Engineer: A lone tryptophan stands out in a mostly helical site on our target, the NTP pyrophosphohydrolase MazG putative catalytic core domain-containing protein from Lacticaseibacillus paracasei.

The target sequence is: MNGKEFEALLDDVKNQLKTIRMYANTGDDGNAHGYEDDLYWFVMNAIREKNMTMEQAKQLINESFKARDIDFSHWYE

The binder, a nanobody, starts as: QVQLQESGGGLVQAGGSLRLSCAASGSSVFGLSMTWYRQAPGKQREWVATMDIFGDTEYASSVEGRFTLSRDNAKNTVYLQMNSLKPEDTAVYYCNLERRRADYWGQGTQVTVSS

The two are predicted to dock like this:
């Protein structure tokens, strides 16, 4: 995949992480969790539908998994 | 729960412009396909424009070159910029959000273009 195109996808993931973090910081764990799921859906579809290298795919996945480190309930209780 | 709220409709003279908004809650617009439809009285619902999850856009031939989709992920909102409006653009405009395997609809916003 072209480097500029890949960087745009990666920036989209980083911006979604900021949105997830914002909801987590306000205690809105429901939205944080929903946006985390949407982030994983986006990454899976990008890998499926875009022509990227394994290195690019791994980088995109690793960036998205930073959502697991954000402090909110990843469970609905 | 996913909810959509359209806004920005109104009365405008032919040749004028409006910007419609579709604000989403309960889901990000980031991972979703967003479509605008319109329906005039006594007519079937008509596809207007679609933005896929990557932001790529497609338009009906009747609006191409006049209407533009855009997305603001920070505001979780999709916009339809409507320029060079014609009386035949008069309709209720609906946004539709396809999230994975389900469709969600807003209640619509009225656009009326006077000659």
């Amino acid at each position: 995949m072209n480097g500029k195109e890949f960087e745009a996808l990666l920036d989209d993931v980083k911006n979604q992480l900021k949105t997830i973090r914002m909801y987590a910081n306000t205690g809105d764990d429901g939205n944080a969790h929903g946006y985390e799921d949407d982030l994983y859906w986006f990454v899976m579809n990008a890998i499926r539908e875009k022509n990227m290298t394994m290195e690019q795919a791994k980088q995109l996945i690793n960036e998205s998994f930073k959502a697991r480190d954000i402090d909110f309930s990843h469970w609905y209780e | 729960q996913v909810q959509l709220q359209e806004s920005g409709g109104g009365l405008v003279q032919a040749g004028g412009s409006l910007r419609l908004s579709c604000a989403a809650s309960g889901s990000s617009v980031f991972g979703l396909s967003m479509t605008w439809y319109r329906q005039a009285p006594g007519k079937q619902r008509e596809w207007v424009a679609t933005m896929d999850i990557f932001g790529d856009t497609e338009y009906a031939s009747s609006v191409e070159g006049r209407f533009t989709l855009s997305r603001d992920n920070a505001k979780n909102t999709v916009y339809l910029q409507m320029n060079s409006l014609k009386p035949e653009d008069t309709a209720v405009y609906y946004c539709n959000l396809e999230r994975r395997r389900a469709d969600y609809w807003g209640q619509g916003t009225q656009v009326t273009v006077s000659s």

Analyst: Every structure and outcome here is computed from a model of the interface, not measured. Numbering runs sequentially along each chain, without an antibody scheme. The starting design, our first running best, has no reliably predicted position on the target.

Engineer: What do S28T in CDR1 and I53F in CDR2 do?

Analyst: The variant underperforms in silico. It adds a methyl group and an aromatic ring, but neither it nor the start docks convincingly, so contacts offer no explanation.

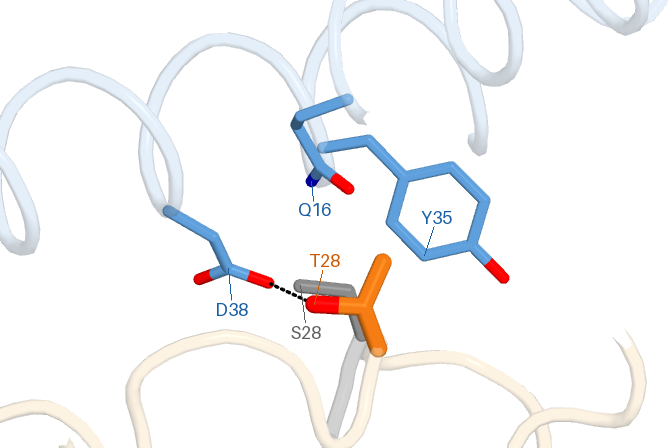
Binder mutation S28T, with the old side chain gray, the new one orange, and target Q16, Y35 and D38 blue. Dashes in these pictures mark polar contacts in a single prediction; the text follows the consensus of the predictions, so the two can differ.

Engineer: And F54Y alone, in CDR2?

Analyst: The calculation disfavors it. The placement remains uncertain, so the cost of the extra hydroxyl cannot be traced to any target residue.

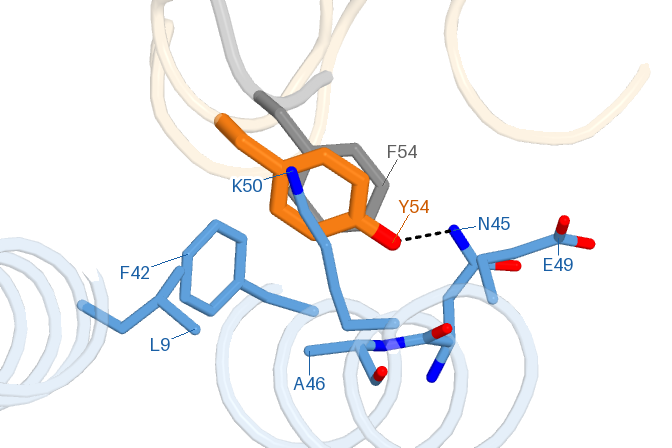
F54Y is shown with target L9, F42, N45, A46, E49 and K50.

Engineer: How about G31N in CDR1 with I53M?

Analyst: Computed binding goes up, making this the running best, and a credible pose emerges. Binder N31 hydrogen-bonds to target Q16 and rests against Q16 and F42, while binder M53 lies against target F42 and N45. The amide supplies a polar group that glycine lacks, and flexible methionine may fit better than branched isoleucine, but their contributions cannot be separated.

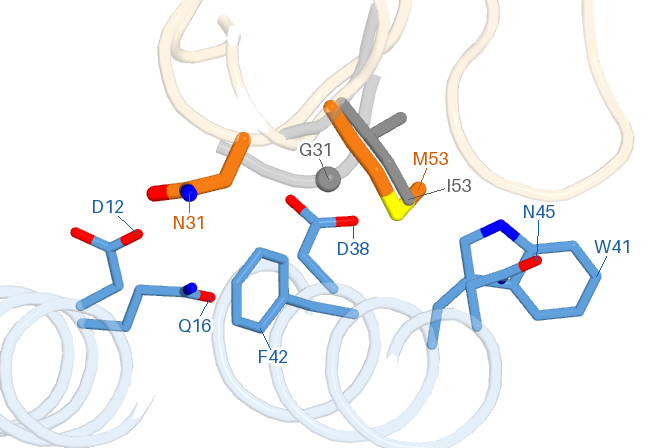
G31N and I53M are shown with target D12, Q16, D38, W41, F42 and N45.

Engineer: From there, what about F54N with R99Y in CDR3?

Analyst: The pair is predicted to be strongly deleterious, and the pose becomes unreliable. In the running best, binder F54 nestles among target L9, F42, N45, A46 and K50, and binder R99 forms a salt bridge with target D38. Losing either the large nonpolar ring or the positive charge could be responsible.

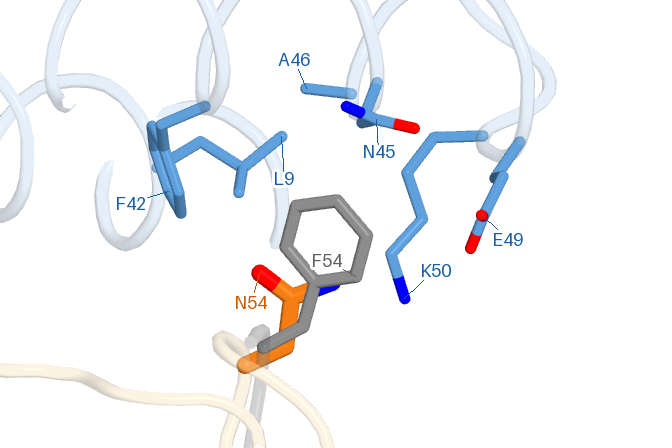
F54N is laid onto the earlier design's pose, beside target residues including L9, F42 and A46.

Engineer: What happens with E58K in CDR2 and R101G in CDR3?

Analyst: This variant outperforms the running best in silico and replaces it. Binder position 58 makes no lasting contact with either side chain. Binder R101 has none either, whereas G101 grazes target W41, and neighboring binder R100 gains packing against target D38. Glycine may let the loop settle, or the charge reversal may act at a distance; neither mutation is isolated.

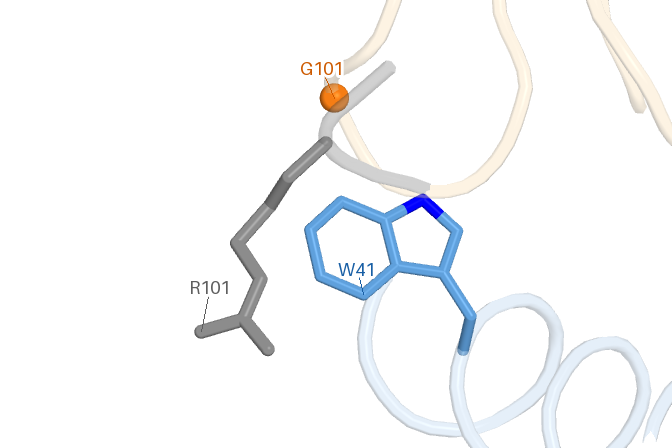
R101G is shown with target W41.

Engineer: And S27I with S28K, both in CDR1?

Analyst: They are predicted to be neutral and are not kept. Binder position 27 only brushes target Y35, before and after. Binder K28 turns serine's faint contact with Y35 into packing and a backbone hydrogen bond. Elsewhere, binder F30 gains contact with target Q16 while binder F54 loses target E49, so gains and losses may cancel.

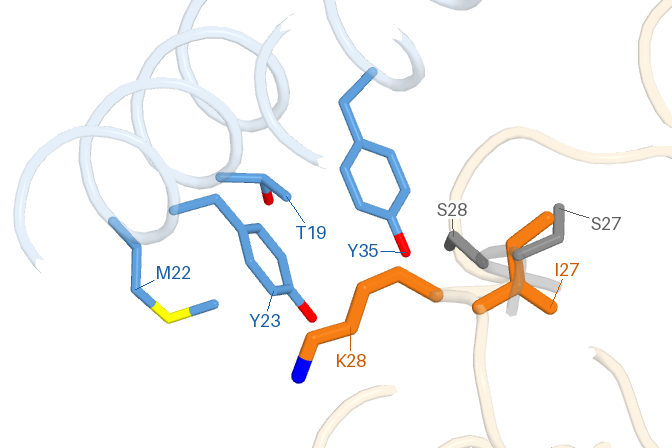
S28K and S27I appear with target T19, M22, Y23 and Y35.

Engineer: What does F54A do by itself?

Analyst: Computed binding goes down sharply, and no dependable pose remains. Binder F54 spans target L9, F42, N45, A46, E49 and K50, a surface that alanine's methyl cannot cover. As the only mutation, it suggests that the ring anchors the interface.

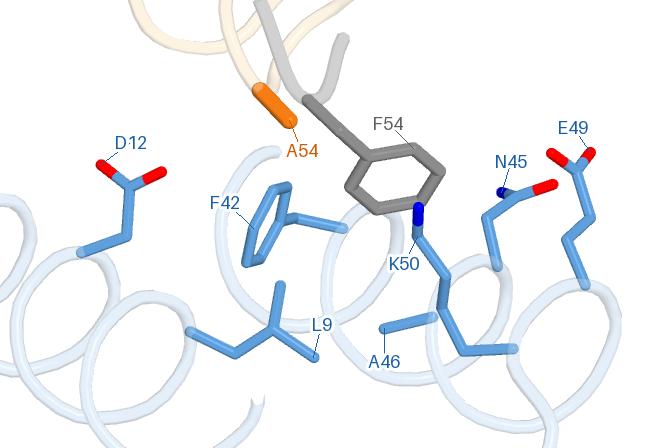
F54A is overlaid on the earlier design's pose, with target residues including L9, F42, A46 and K50.

Engineer: How do S28A and, in CDR3, R100E fare?

Analyst: The calculation heavily disfavors them and cannot place the variant reliably. Binder S28 has little contact to lose, but binder R100 hydrogen-bonds to the backbone of target G34, lies against D37, D38 and W41, and forms a salt bridge with D38. Glutamate beside those aspartates would probably be repelled, although S28A may also contribute.

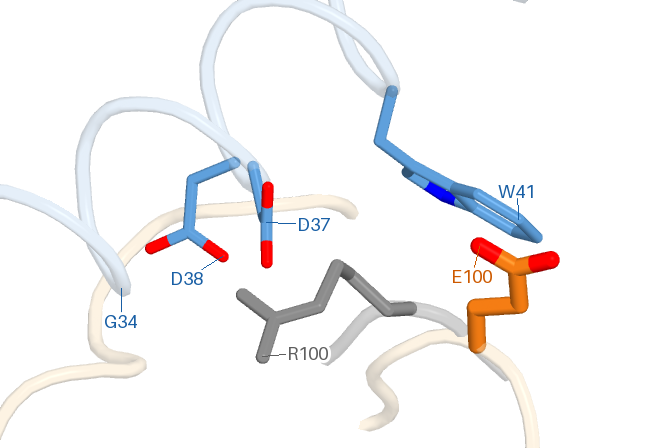
R100E is laid onto the earlier design's pose, with target G34, D37, D38 and W41.

Engineer: What about M53L with R99W?

Analyst: They are expected to reduce affinity greatly, and the docking turns uncertain. Branched leucine may not follow methionine's path along target F42 and N45, and tryptophan cannot replace arginine's salt bridge to target D38. Either could account for the drop.

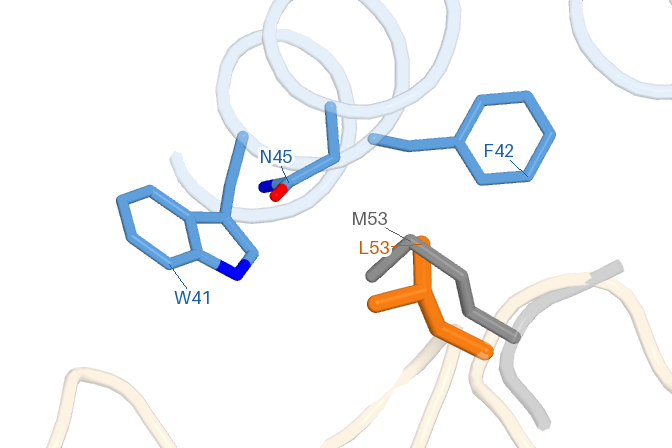
M53L is shown with target W41, F42 and N45.

Engineer: And two lysines, N31K and R100K?

Analyst: This variant underperforms badly in silico, with no trustworthy pose. Lysine may be too long to reproduce binder N31's hydrogen bond to target Q16. At binder position 100 it keeps the charge but lacks arginine's flat, multi-donor guanidinium group, which plausibly suits target G34, D38 and W41.

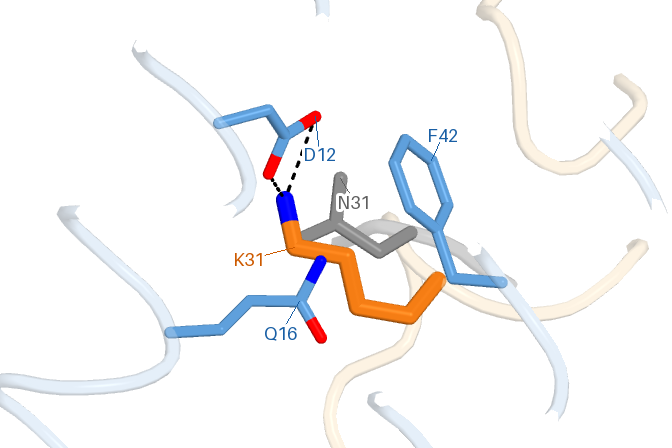
N31K appears with target D12, Q16 and F42.

Engineer: What about two arginines, S28R and G101R?

Analyst: Computed binding goes down. Binder R28 hydrogen-bonds to target T19 and leans on T19 and Y35, where serine only skims Y35. Binder R101 meets target W41 more fully than glycine does. These added contacts do not explain the loss.

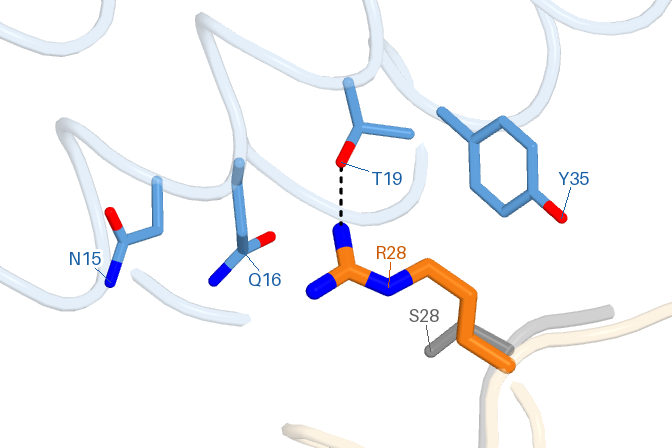
S28R is shown with target N15, Q16, T19 and Y35.

Engineer: And G101L on its own?

Analyst: It is predicted to be deleterious. Leucine makes fuller contact with target W41, and binder R99 gains a hydrogen bond to the backbone of target G34, so again the contacts point the other way. Glycine's backbone freedom may matter more here than side-chain packing.

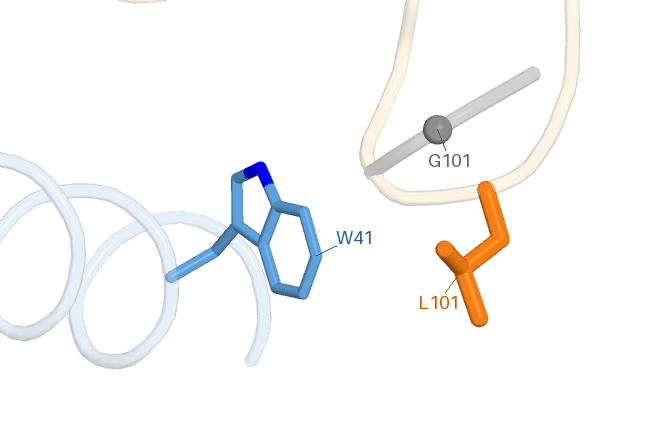
G101L appears beside target W41.

Engineer: How about N31Q with F54Y?

Analyst: The pair is strongly disfavored by the calculation. Binder Q31 retains the hydrogen bond to target Q16 and the contact with F42, and also reaches D12. Binder Y54 hydrogen-bonds to the backbones of target F42 and A46 but gives up packing with N45 and E49. Accommodating the hydroxyl may shift the ring, consistent with F54Y underperforming earlier, though the longer glutamine could share the blame.

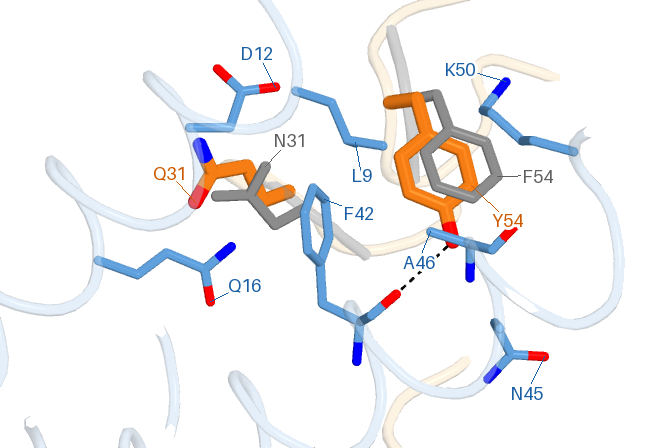
F54Y and N31Q are shown with target residues including D12, Q16, F42 and A46.

Engineer: What does S28L do?

Analyst: It is expected to enhance affinity and joins the running best. Where serine scarcely reaches target Y35, binder L28 sits against it and makes a backbone hydrogen bond to it. A nonpolar side chain plausibly suits the aromatic ring. Binder K28 makes similar contacts with no net gain alongside S27I, so the hydrogen bond alone may not suffice.

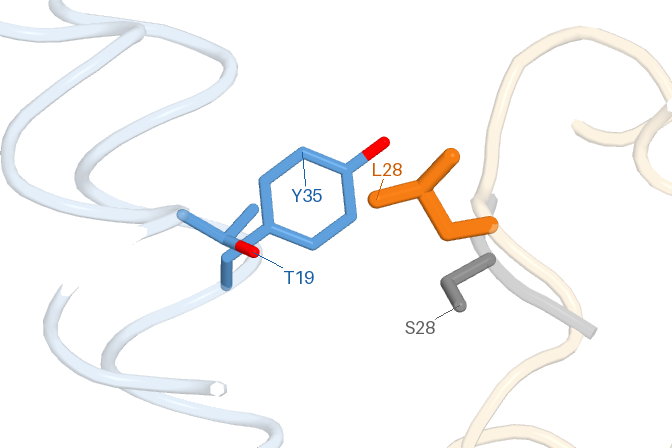
S28L is shown with target T19 and Y35.

Engineer: And M53Y with R100N?

Analyst: Computed binding falls steeply, and the model no longer settles on a pose. Tyrosine may crowd target F42 and N45 where methionine fits, while short, neutral asparagine cannot keep arginine's salt bridge to target D38. The two effects cannot be told apart.

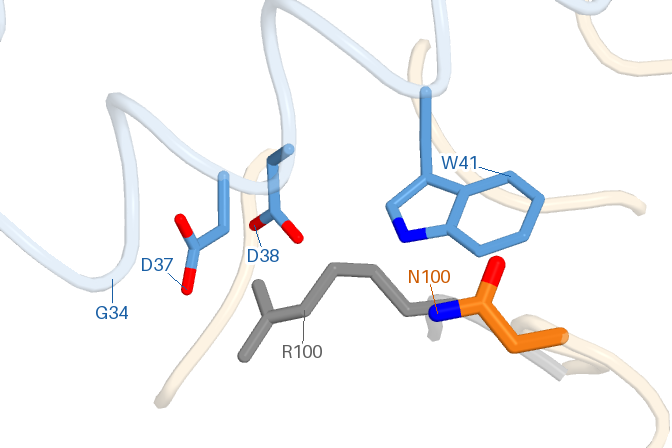
R100N appears with target G34, D37, D38 and W41.

Engineer: What about L28Y with R100K?

Analyst: They are predicted to be highly deleterious. Binder Y28 still lies against target Y35 but lacks the backbone hydrogen bond. Binder K100 merely grazes target D38, without arginine's salt bridge or its contacts with G34, D37 and W41. Binder N31 also loses the hydrogen bonds it makes to target D12 and Q16 in the running best. Both R100K variants suggest that charge alone is insufficient, though each carries a second mutation.

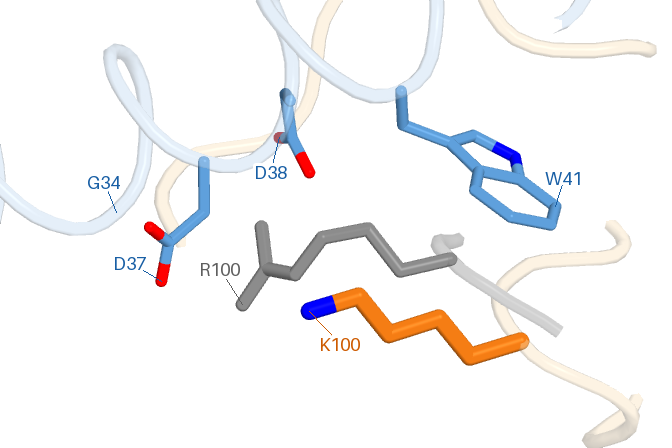
R100K is shown with target G34, D37, D38 and W41.

Engineer: How do S27G and F54M compare?

Analyst: They underperform by a wide margin in silico. Binder G27 drops serine's light contacts with target Y35 and D38. Binder M54 keeps target L9, F42, A46 and K50 but misses N45 and E49. Although binder M53 gains target W41, binder L28 loses its hydrogen bond, and binder N31 loses target D12 and F42. A looser CDR1 and the missing ring may both contribute.

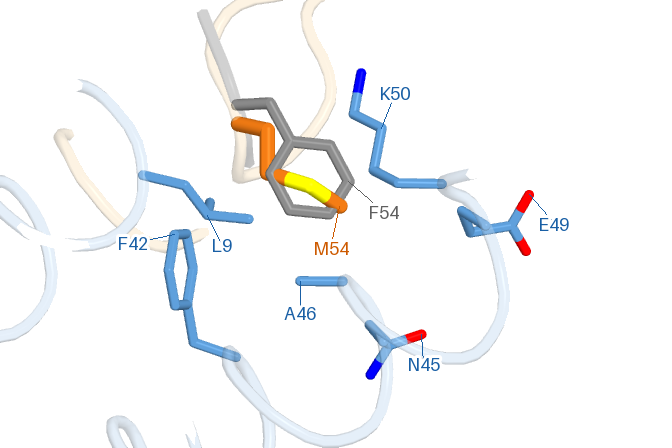
F54M appears with target L9, F42, N45, A46, E49 and K50.

Engineer: And L28F with N31S?

Analyst: This variant is disfavored by the calculation. Binder F28 contacts target T19 and Y35 but lacks leucine's backbone hydrogen bond. Binder S31 only brushes target Q16 and D38, giving up asparagine's hydrogen bonds to D12 and Q16 and its packing with F42. Serine may be too short, or the ring may displace the loop.

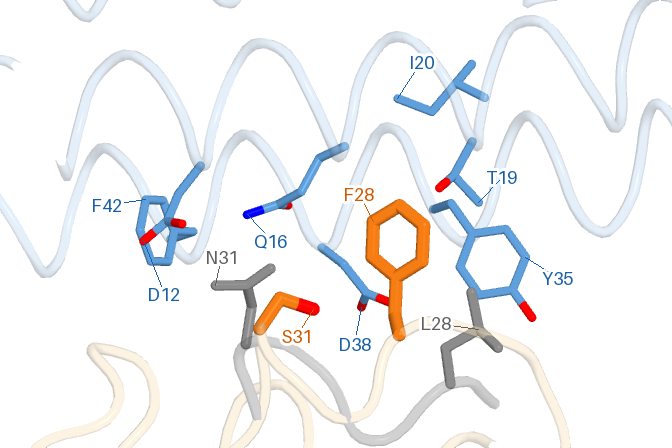
L28F and N31S are shown with target residues including D12, Q16, T19, Y35 and F42.

Engineer: Which design comes out best overall?

Analyst: The one carrying S28L, G31N, I53M, E58K and R101G. It far outperforms the start in silico, although confidence in its predicted interface is only moderate.

Its sequence is: QVQLQESGGGLVQAGGSLRLSCAASGSLVFNLSMTWYRQAPGKQREWVATMDMFGDTKYASSVEGRFTLSRDNAKNTVYLQMNSLKPEDTAVYYCNLERRGADYWGQGTQVTVSS

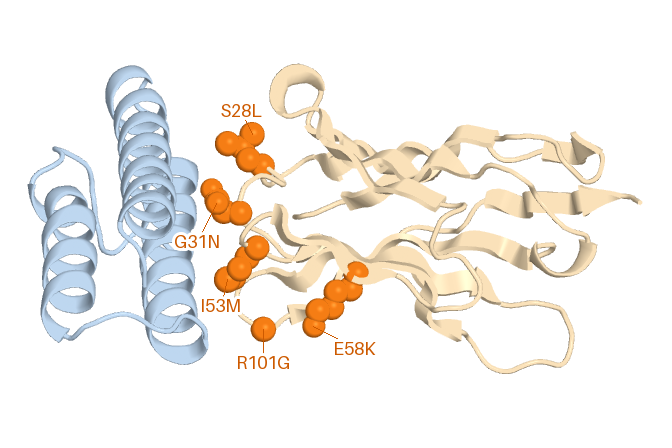
The whole final complex has the target pale blue, the binder pale orange, and side chains that differ from the start as orange spheres.

Engineer: So what does this target want from a binder?

Analyst: The predictions favor nonpolar CDR2 side chains around target F42: phenylalanine at binder position 54 and flexible methionine at 53, with binder D56 forming a salt bridge to target K50. In CDR1 they favor leucine at 28 against target Y35, and a short amide at 31 bonding to target D12 and Q16. In CDR3 they favor arginines at 99 and 100 pairing with target D38, followed by glycine at 101. Binder K58 comes along without a demonstrated role.

Single mutations support the binder's L28, F54 and G101, while the preferences at 31, 53, 99 and 100 rest on paired mutations. The calculations argue against shrinking or hydroxylating binder F54, replacing either CDR3 arginine, even with lysine at 100, and adding bulk at 101 merely to gain contact with target W41.